# Fitting a nanobody to a BrnT family toxin

This site on a BrnT family toxin from Bacillaceae poses a mixed chemical problem. Its strands present basic side chains beside histidines and an isoleucine, while a neighboring helix offers aromatic rings. A binder must cover nonpolar surface while replacing the water around any polar groups it buries.

Target sequence: MFDWDRGNIEHIFQHDISPQEAEEAFYDPDRSIHHAHSGNRKIIGMTEDGRLLAIIYTKREKKIRPITGWDATETERKSYNRKRRQ

Starting nanobody: QVQLQESGGGSVQAGGSLRLSCVASGSTFRNLLVDWYRQAPGKQRELVAGITTDGETRYGDFVKGRFTISRDNAKNTVYLQMDSLKPEDTAVYYCAAEDQDSLDLGYDYWGHGTQVTVSS

Predicted complex (target, then binder):
């Protein structure tokens, strides 16, 4: 399902996001998927505690590999809320 | 779940054009993010173009304005218009899709591929 190793675990923690929070964002049924740089994709998804995250990911060995993330920007949050309203 | 079928491949001389189609079935087409990939013998598969559910497009660096991706939600089809073709574009072209609403997180559906051959 998810491809975690020492490298991306350390990297995501540097952005104050735990692997668990990143996974919760993917499980958000209202998540949206967008293009990111270098052929990667980005989700915008909400954790179980209500934190809205942007997570950059790729796929490796048919697993989701989270790379980095941040708390959703104002623009990303407005886009997320607009989609849910529709 | 989602089934993808490519068509429109074939042989063409350098400088020519082809239009590939990727027809989707088995899911709500408007929820699909669709990418085109290509793979030449002995080479790794590479991204050619992609289109999101809301129509944002992207292209591989080698495309250099020669290809255009588009979607027609009424026909459940994504197109790849390929102009100014070069022998280096010879490959099997695949469409792949991710369903934004699918419970199979991050799962990609793949077509069987269509051959494009460009002769000098």
């Amino acid at each position: 399902m998810f491809d975690w190793d020492r490298g991306n675990i350390e990297h995501i923690f540097q952005h104050d996001i735990s692997p668990q929070e990143a996974e919760e964002a993917f499980y958000d049924p209202d998540r949206s998927i967008h293009h990111a740089h270098s052929g990667n994709r980005k989700i915008i998804g909400m954790t179980e505690d209500g934190r809205l995250l942007a997570i950059i990911y790729t796929k490796r060995e048919k697993k989701i590999r989270p790379i980095t993330g941040w708390d959703a920007t104002e623009t990303e949050r407005k886009s997320y809320n607009r989609k849910r309203r529709q | 779940q989602v089934q993808l079928q490519e068509s429109g491949g074939g042989s063409v001389q350098a400088g020519g054009s082809l239009r590939l189609s990727c027809v989707a079935s088995g899911s709500t087409f408007r929820n699909l993010l669709v990418d085109w990939y290509r793979q030449a013998p002995g080479k790794q598969r590479e991204l050619v173009a992609g289109i999101t559910t809301d129509g944002e497009t992207r292209y591989g660096d080698f495309v250099k304005g020669r290809f255009t991706i588009s979607r027609d939600n009424a026909k459940n089809t994504v197109y790849l218009q390929m102009d100014s073709l070069k022998p280096e574009d010879t490959a099997v072209y695949y469409c792949a899709a991710e369903d934004q609403d699918s419970l199979d997180l991050g799962y990609d559906y793949w077509g069987h591929g269509t051959q494009v051959t460009v002769s000098s």

Numbering is sequential along each chain and follows no antibody scheme. All structures and binding effects here are computed, and none has been tested experimentally.

Initially, the binder's Asp35, Glu98 and Asp108 face the target's Arg41 and Lys59. Among its binding loops, CDR2 lies against target His35, and CDR3 reaches across Ile33 to Phe26 and Tyr27.

## L105I

The binder's Leu105, in CDR3, rests on target Phe26 and Tyr27. With isoleucine there, the predicted hold is neither tighter nor looser. Ile105 keeps the rings and adds target Arg31 and Ile64, apparently to little effect. The starting design remains the running best.

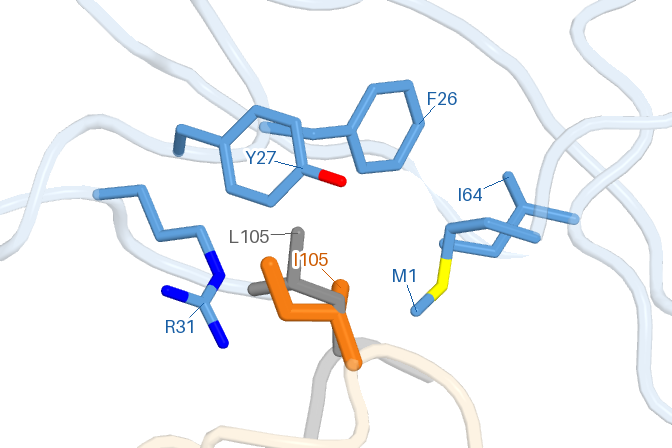
L105I near target Phe26, Tyr27, Arg31 and Ile64, with the old side chain gray, the new one orange and target residues blue. Each close-up shows one of several predicted models, with close polar atoms joined by dashes; a bond that most other predictions lack is treated as absent in the text.

## E56S and E98V

Binder Glu56 lies against target His35, while Glu98 touches Ile33, pairs with Arg41 and Lys59, and hydrogen-bonds to Tyr57. If the binder takes on both mutations, its engagement will likely be preserved. Ser56 only grazes His35, and Val98 packs against Ile33 and Arg41. Nonpolar contact may offset the lost polar bonds. Neither mutation is kept.

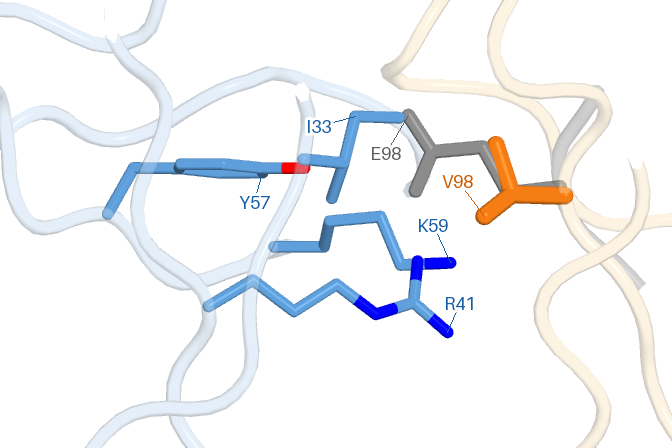
E98V with target Ile33, Arg41, Tyr57 and Lys59.

## Q100I

Gln100 in CDR3 lies along target Ser32 and Ile33, hydrogen-bonding to the latter's backbone. The candidate bearing Q100I is predicted to underperform the running best. Its placement is uncertain, but isoleucine's side chain cannot hydrogen-bond, which may matter beside exposed backbone.

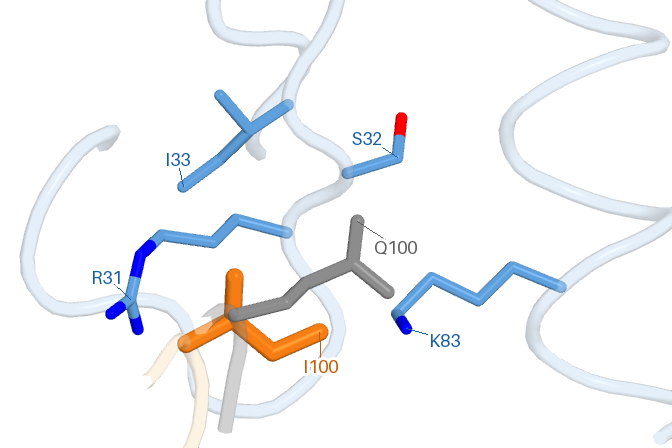
Q100I with target Arg31, Ser32 and Ile33.

## R58K, Y107R and D108K

Binder Arg58 touches target His35 and bonds to the backbone of Gly39 and Asn40. Binder Tyr107 grazes target Lys59, and Asp108 pairs with Arg41 and Lys59. These mutations together hurt predicted binding. No reliable arrangement emerges, though added positive charge near basic residues plausibly causes repulsion.

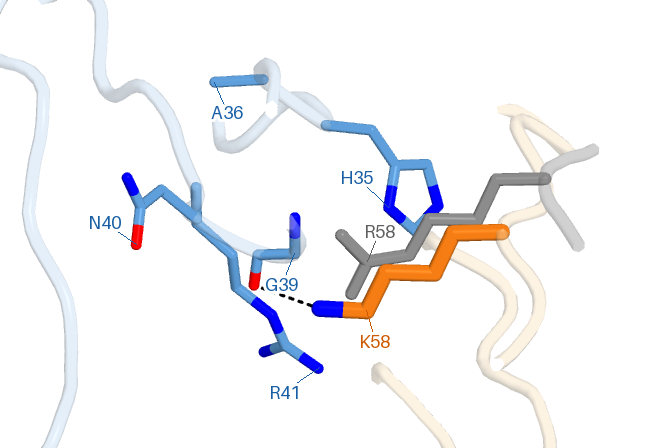
R58K with target His35, Gly39, Asn40 and Arg41.

## D35N, G50N and R58F

Binder Asp35 pairs with target Arg41, Gly50 skims His35, and Arg58 bonds to the Gly39 and Asn40 backbone. With all three replaced, the modeled hold is looser. The geometry is unresolved, so lost polar bonds and crowding both remain possible causes.

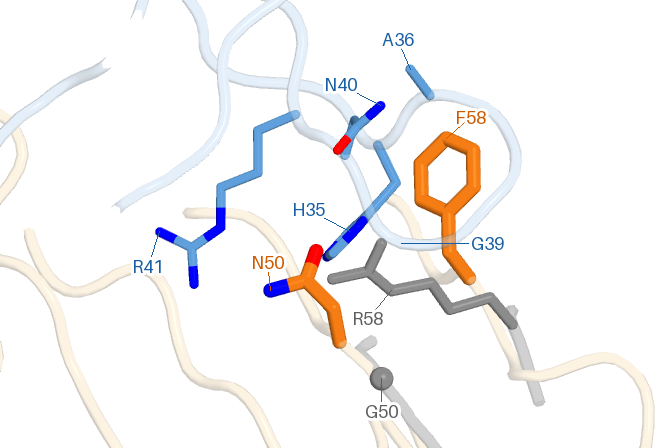
R58F and G50N with target His35, Gly39 and Arg41.

## L33V and S102G

Leu33 in CDR1 touches target Ile33, and the backbone of Ser102 in CDR3 bonds to target Arg31. If the binder takes on both mutations, its engagement will likely be enhanced. Val33 and Gly102 keep those contacts, which leaves the gain unexplained and neither mutation singled out. Both enter the running best.

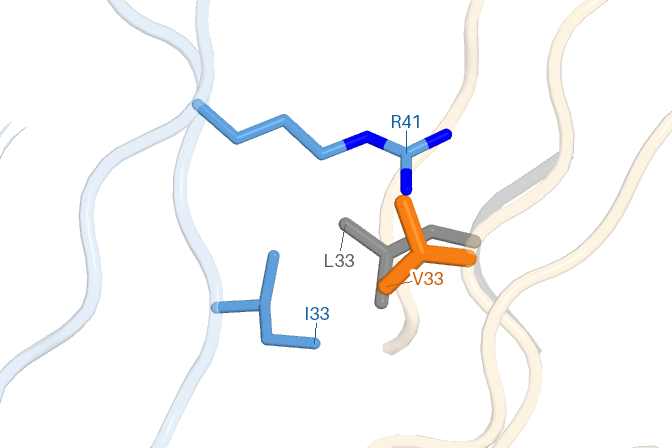
L33V with target Ile33 and Arg41.

## E56K, T57D and E98D

Binder Glu56 rests on target His35, which Thr57 only brushes, while Glu98 reaches Ile33, Arg41, Tyr57 and Lys59. This candidate is predicted to fall far below the running best. It cannot be placed reliably. Aspartate's shorter reach could contribute, as could the rearranged CDR2 charges.

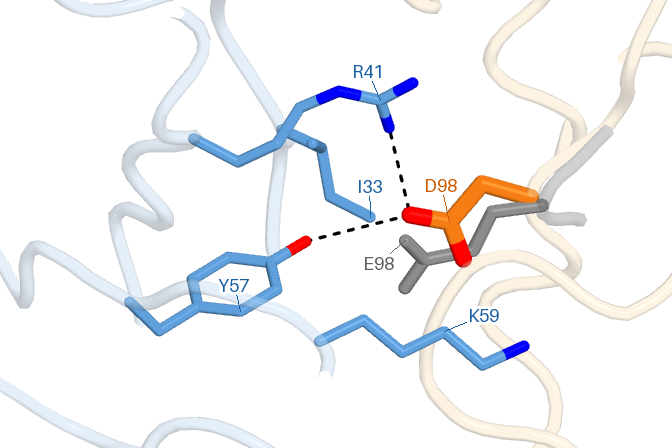
E98D with target Ile33, Arg41, Tyr57 and Lys59.

## R58K, D101V and D108T

Binder Arg58 bonds to target backbone, Asp101 grazes target Pro29 and Arg31, and Asp108 pairs with Arg41 and Lys59. The combined change greatly hurts computed binding. The complex is uncertain. Losing Asp108's charge is a plausible cause, but R58K again accompanies that loss.

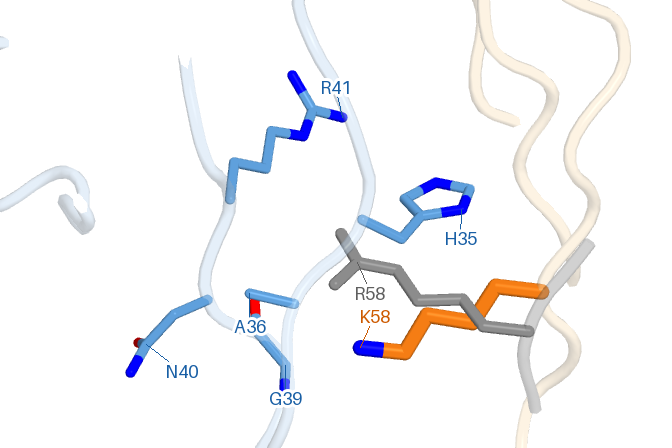
R58K beside target His35, Ala36, Gly39 and Asn40.

## L105P

Binder Leu105 still sits on target Phe26 and Tyr27. With proline in its place, the predicted hold is tighter. Pro105 touches the same rings. Proline packs well against aromatics and, unlike leucine or isoleucine, locks a backbone angle, so it may steady CDR3. L105P is carried forward.

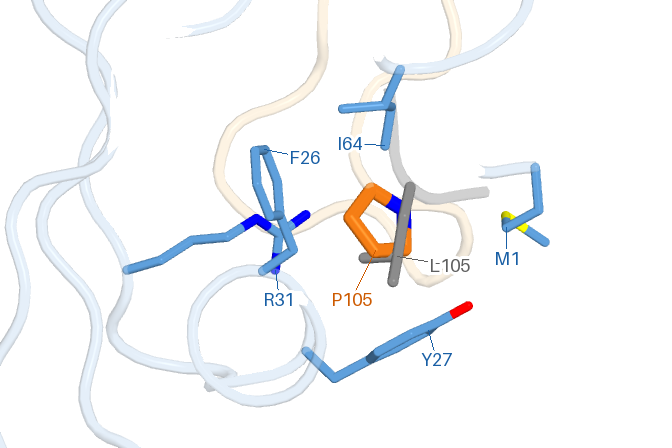
L105P with target Phe26, Tyr27 and Arg31.

## E56T and D108G

Binder Glu56 contacts target His35, and Asp108 bridges to Arg41 and Lys59. If the binder takes on this pair, its engagement will likely be severely impaired. No dependable structure results. Every candidate lacking Asp108 has fared worse, suggesting its charge matters, although none changes it alone.

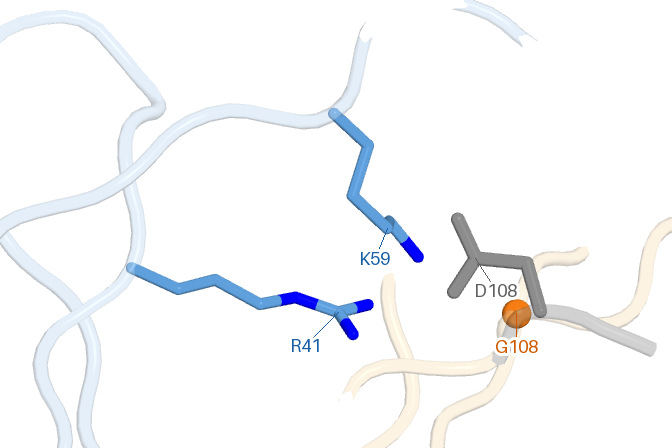
D108G with target Arg41 and Lys59.

## R58H

Binder Arg58 touches target His35 and bonds to the Gly39 and Asn40 backbone, but sits near the like-charged Arg41. The candidate bearing R58H is predicted to underperform the running best. His58 retains only the His35 contact. Binder Asp35 gains a hydrogen bond to His35, but the lost backbone bonds seem to cost more.

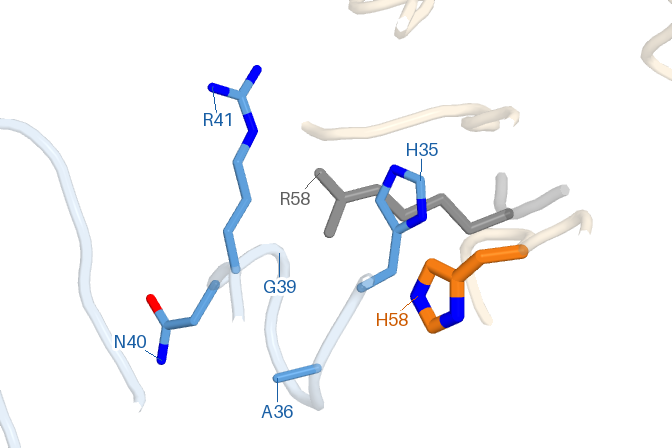
R58H with target His35, Gly39, Asn40 and Arg41.

## D101K

In the running best, Asp101 of CDR3 now pairs with target Lys83. The D101K change helps predicted binding. Lys101 forms a salt bridge with target Asp30 and a hydrogen bond to the Pro29 backbone. The charge reversal probably works because the long side chain finds different partners. It joins the running best.

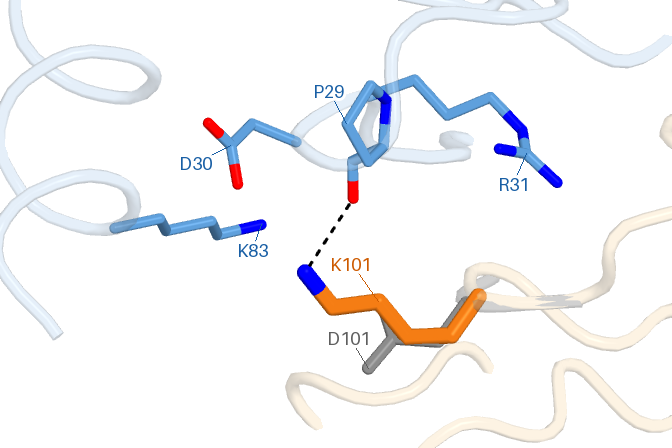
D101K with target Pro29, Asp30 and Lys83.

## D104N

Asp104 in CDR3 makes only glancing contact with target Met1. With asparagine there, the modeled hold is about the same. Asn104 has no stable partner, suggesting that this charge contributes little. The mutation is not kept.

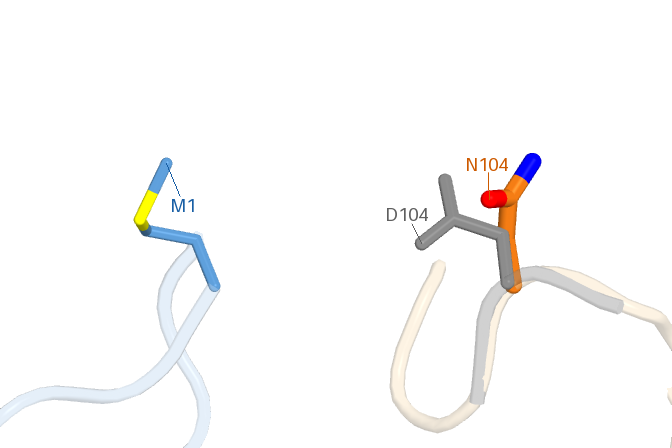
D104N with target Met1.

## T28N, D35S and R58H

Binder Thr28 has no lasting target contact, Asp35 pairs with target Arg41, and Arg58 bonds to the Gly39 and Asn40 backbone. If the binder takes on all three mutations, its engagement will likely be enhanced.

Asn28 stays out of contact. Ser35 hydrogen-bonds to target His35, while His58 packs against His35 and Ala36 and bonds to the Ala36 backbone. In the binder's framework, Tyr37 now bonds to target Arg41 and Leu47 meets Gly39. Since R58H alone was unfavorable, its value seems to depend on context, and the smaller Ser35 may let this face settle differently. All three are carried forward.

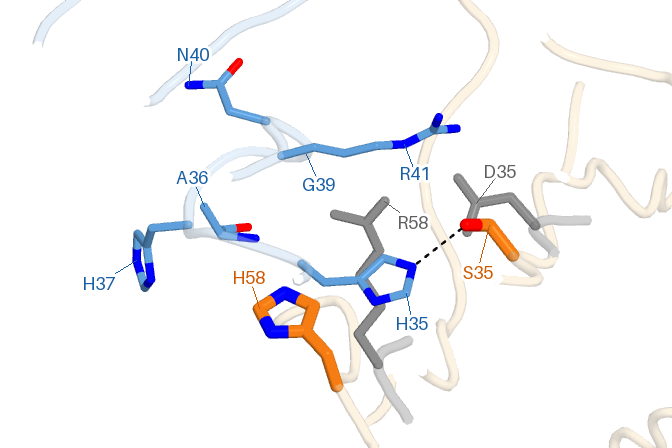
R58H and D35S with target His35, Ala36, Gly39 and Arg41.

## S35Q and I51N

Binder Ser35 hydrogen-bonds to target His35, which Ile51 scarcely reaches. This candidate is predicted to trail the running best by a wide margin. Gln35 bonds to target Arg41 and the Asn51 backbone to His35, but binder His58 loses its packing against Ala36. Glutamine may crowd the interface, or losing the usually buried isoleucine may unsettle CDR2.

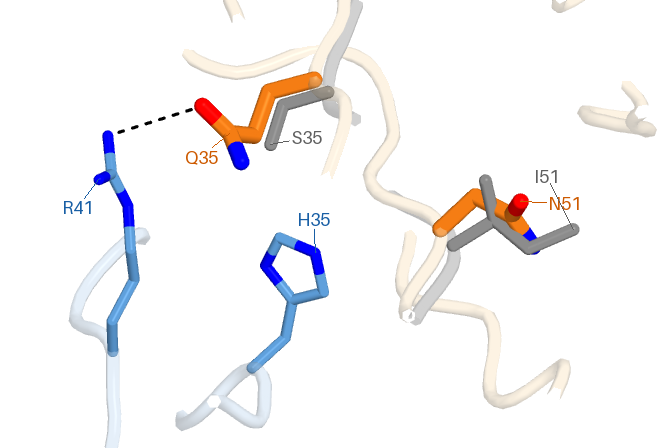
S35Q and I51N with target His35 and Arg41.

## T52R, P105N and Y107N

Binder Thr52 skims target Ile33 through His35, Pro105 rests on Phe26, Tyr27 and Arg31, and Tyr107 brushes Lys59. These mutations sharply hurt predicted binding. With no trustworthy placement, the cause is open, though polar asparagine seems poorly suited to the aromatic patch.

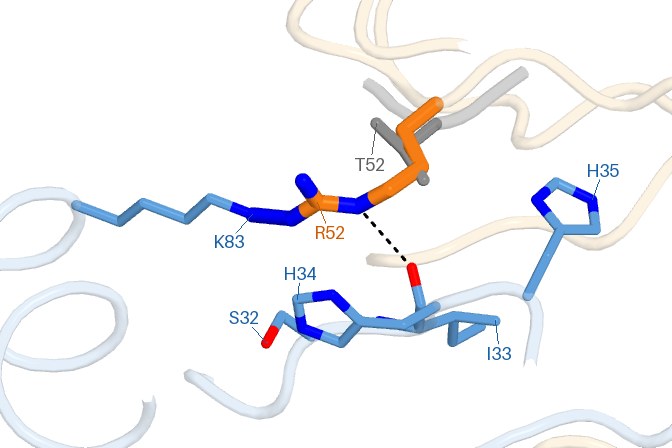
T52R with target Ile33, His34 and His35.

## Y107G

Tyr107 in CDR3 hardly touches target Lys59. With glycine there, the predicted hold is much looser. Gly107 has the same marginal contact, so the interface offers no explanation. The ring may support the loop's shape, or glycine may make it too flexible.

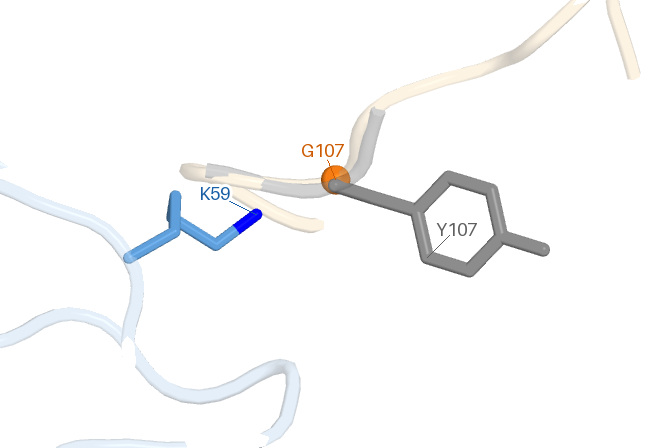
Y107G with target Lys59.

## G102D

Binder Gly102 bonds through its backbone to target Arg31. If the binder takes on G102D, its engagement will likely be impaired. Asp102 keeps the bond, but binder Pro105 loses contact with Arg31. This turn may prefer a minimal residue, consistent with the earlier gain that included S102G.

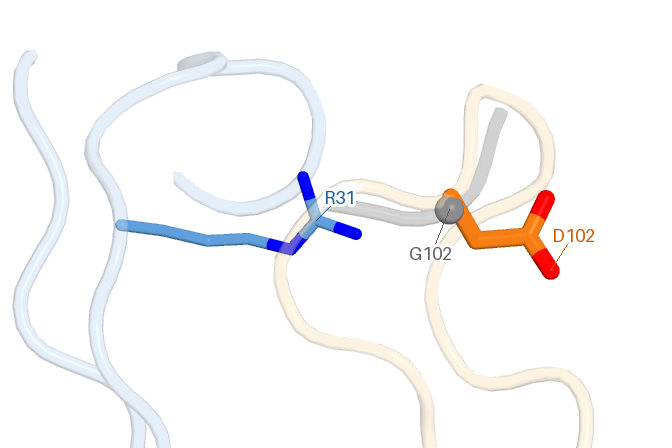
G102D with target Arg31.

## G50N

Gly50 in CDR2 lies at the edge of contact with target His35. The G50N change greatly hurts modeled binding. Asn50 adds no firm contact, while binder Ser35, Leu47 and His58 lose interactions with target His35, Gly39 and the Ala36 backbone, respectively. The added side chain probably wedges the surfaces apart.

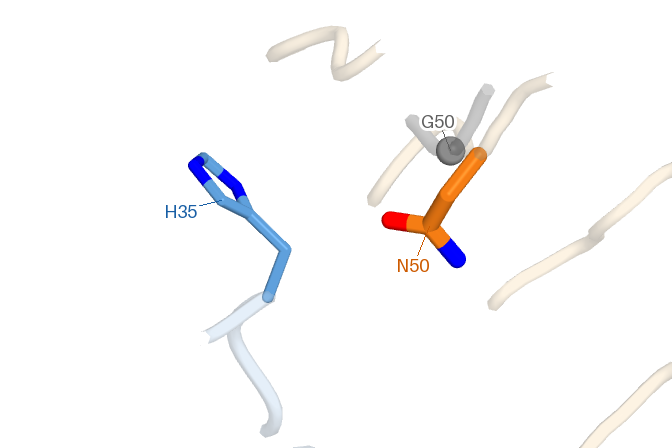
G50N with target His35.

## What this target wants from a binder

The overall best carries T28N, L33V, D35S, R58H, D101K, S102G and L105P. It is predicted to bind far better than the start, with a confidently modeled interface.

Final sequence: QVQLQESGGGSVQAGGSLRLSCVASGSNFRNLVVSWYRQAPGKQRELVAGITTDGETHYGDFVKGRFTISRDNAKNTVYLQMDSLKPEDTAVYYCAAEDQKGLDPGYDYWGHGTQVTVSS

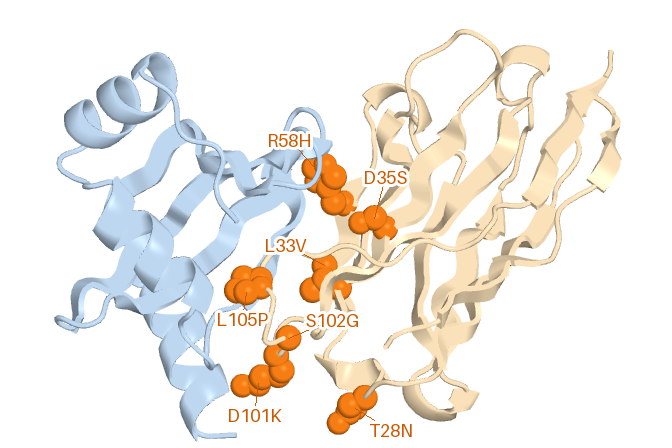
The final complex, with the target pale blue, the binder pale orange and side chains that differ from the start as orange spheres.

In CDR3, the predictions favor proline at 105 against target Phe26 and Tyr27, lysine at 101 beside Asp30, and glutamine at 100 and glycine at 102 along Arg31 through Ile33. They also favor keeping an acid at 108 opposite target Arg41 and Lys59. Binder Glu98 serves the same basic patch, though valine is tolerated there alongside E56S.

Around target His35, they favor a close fit from the binder's small polar Ser35, Gly50 and His58 taken together, supported by framework Tyr37 and Leu47, with a compact nonpolar Val33 against target Ile33.

They argue against added bulk at binder positions 50 and 102, removing the Tyr107 ring, and shortening Arg58 without accompanying changes. A residue that scarcely touches this target can still be important to predicted binding.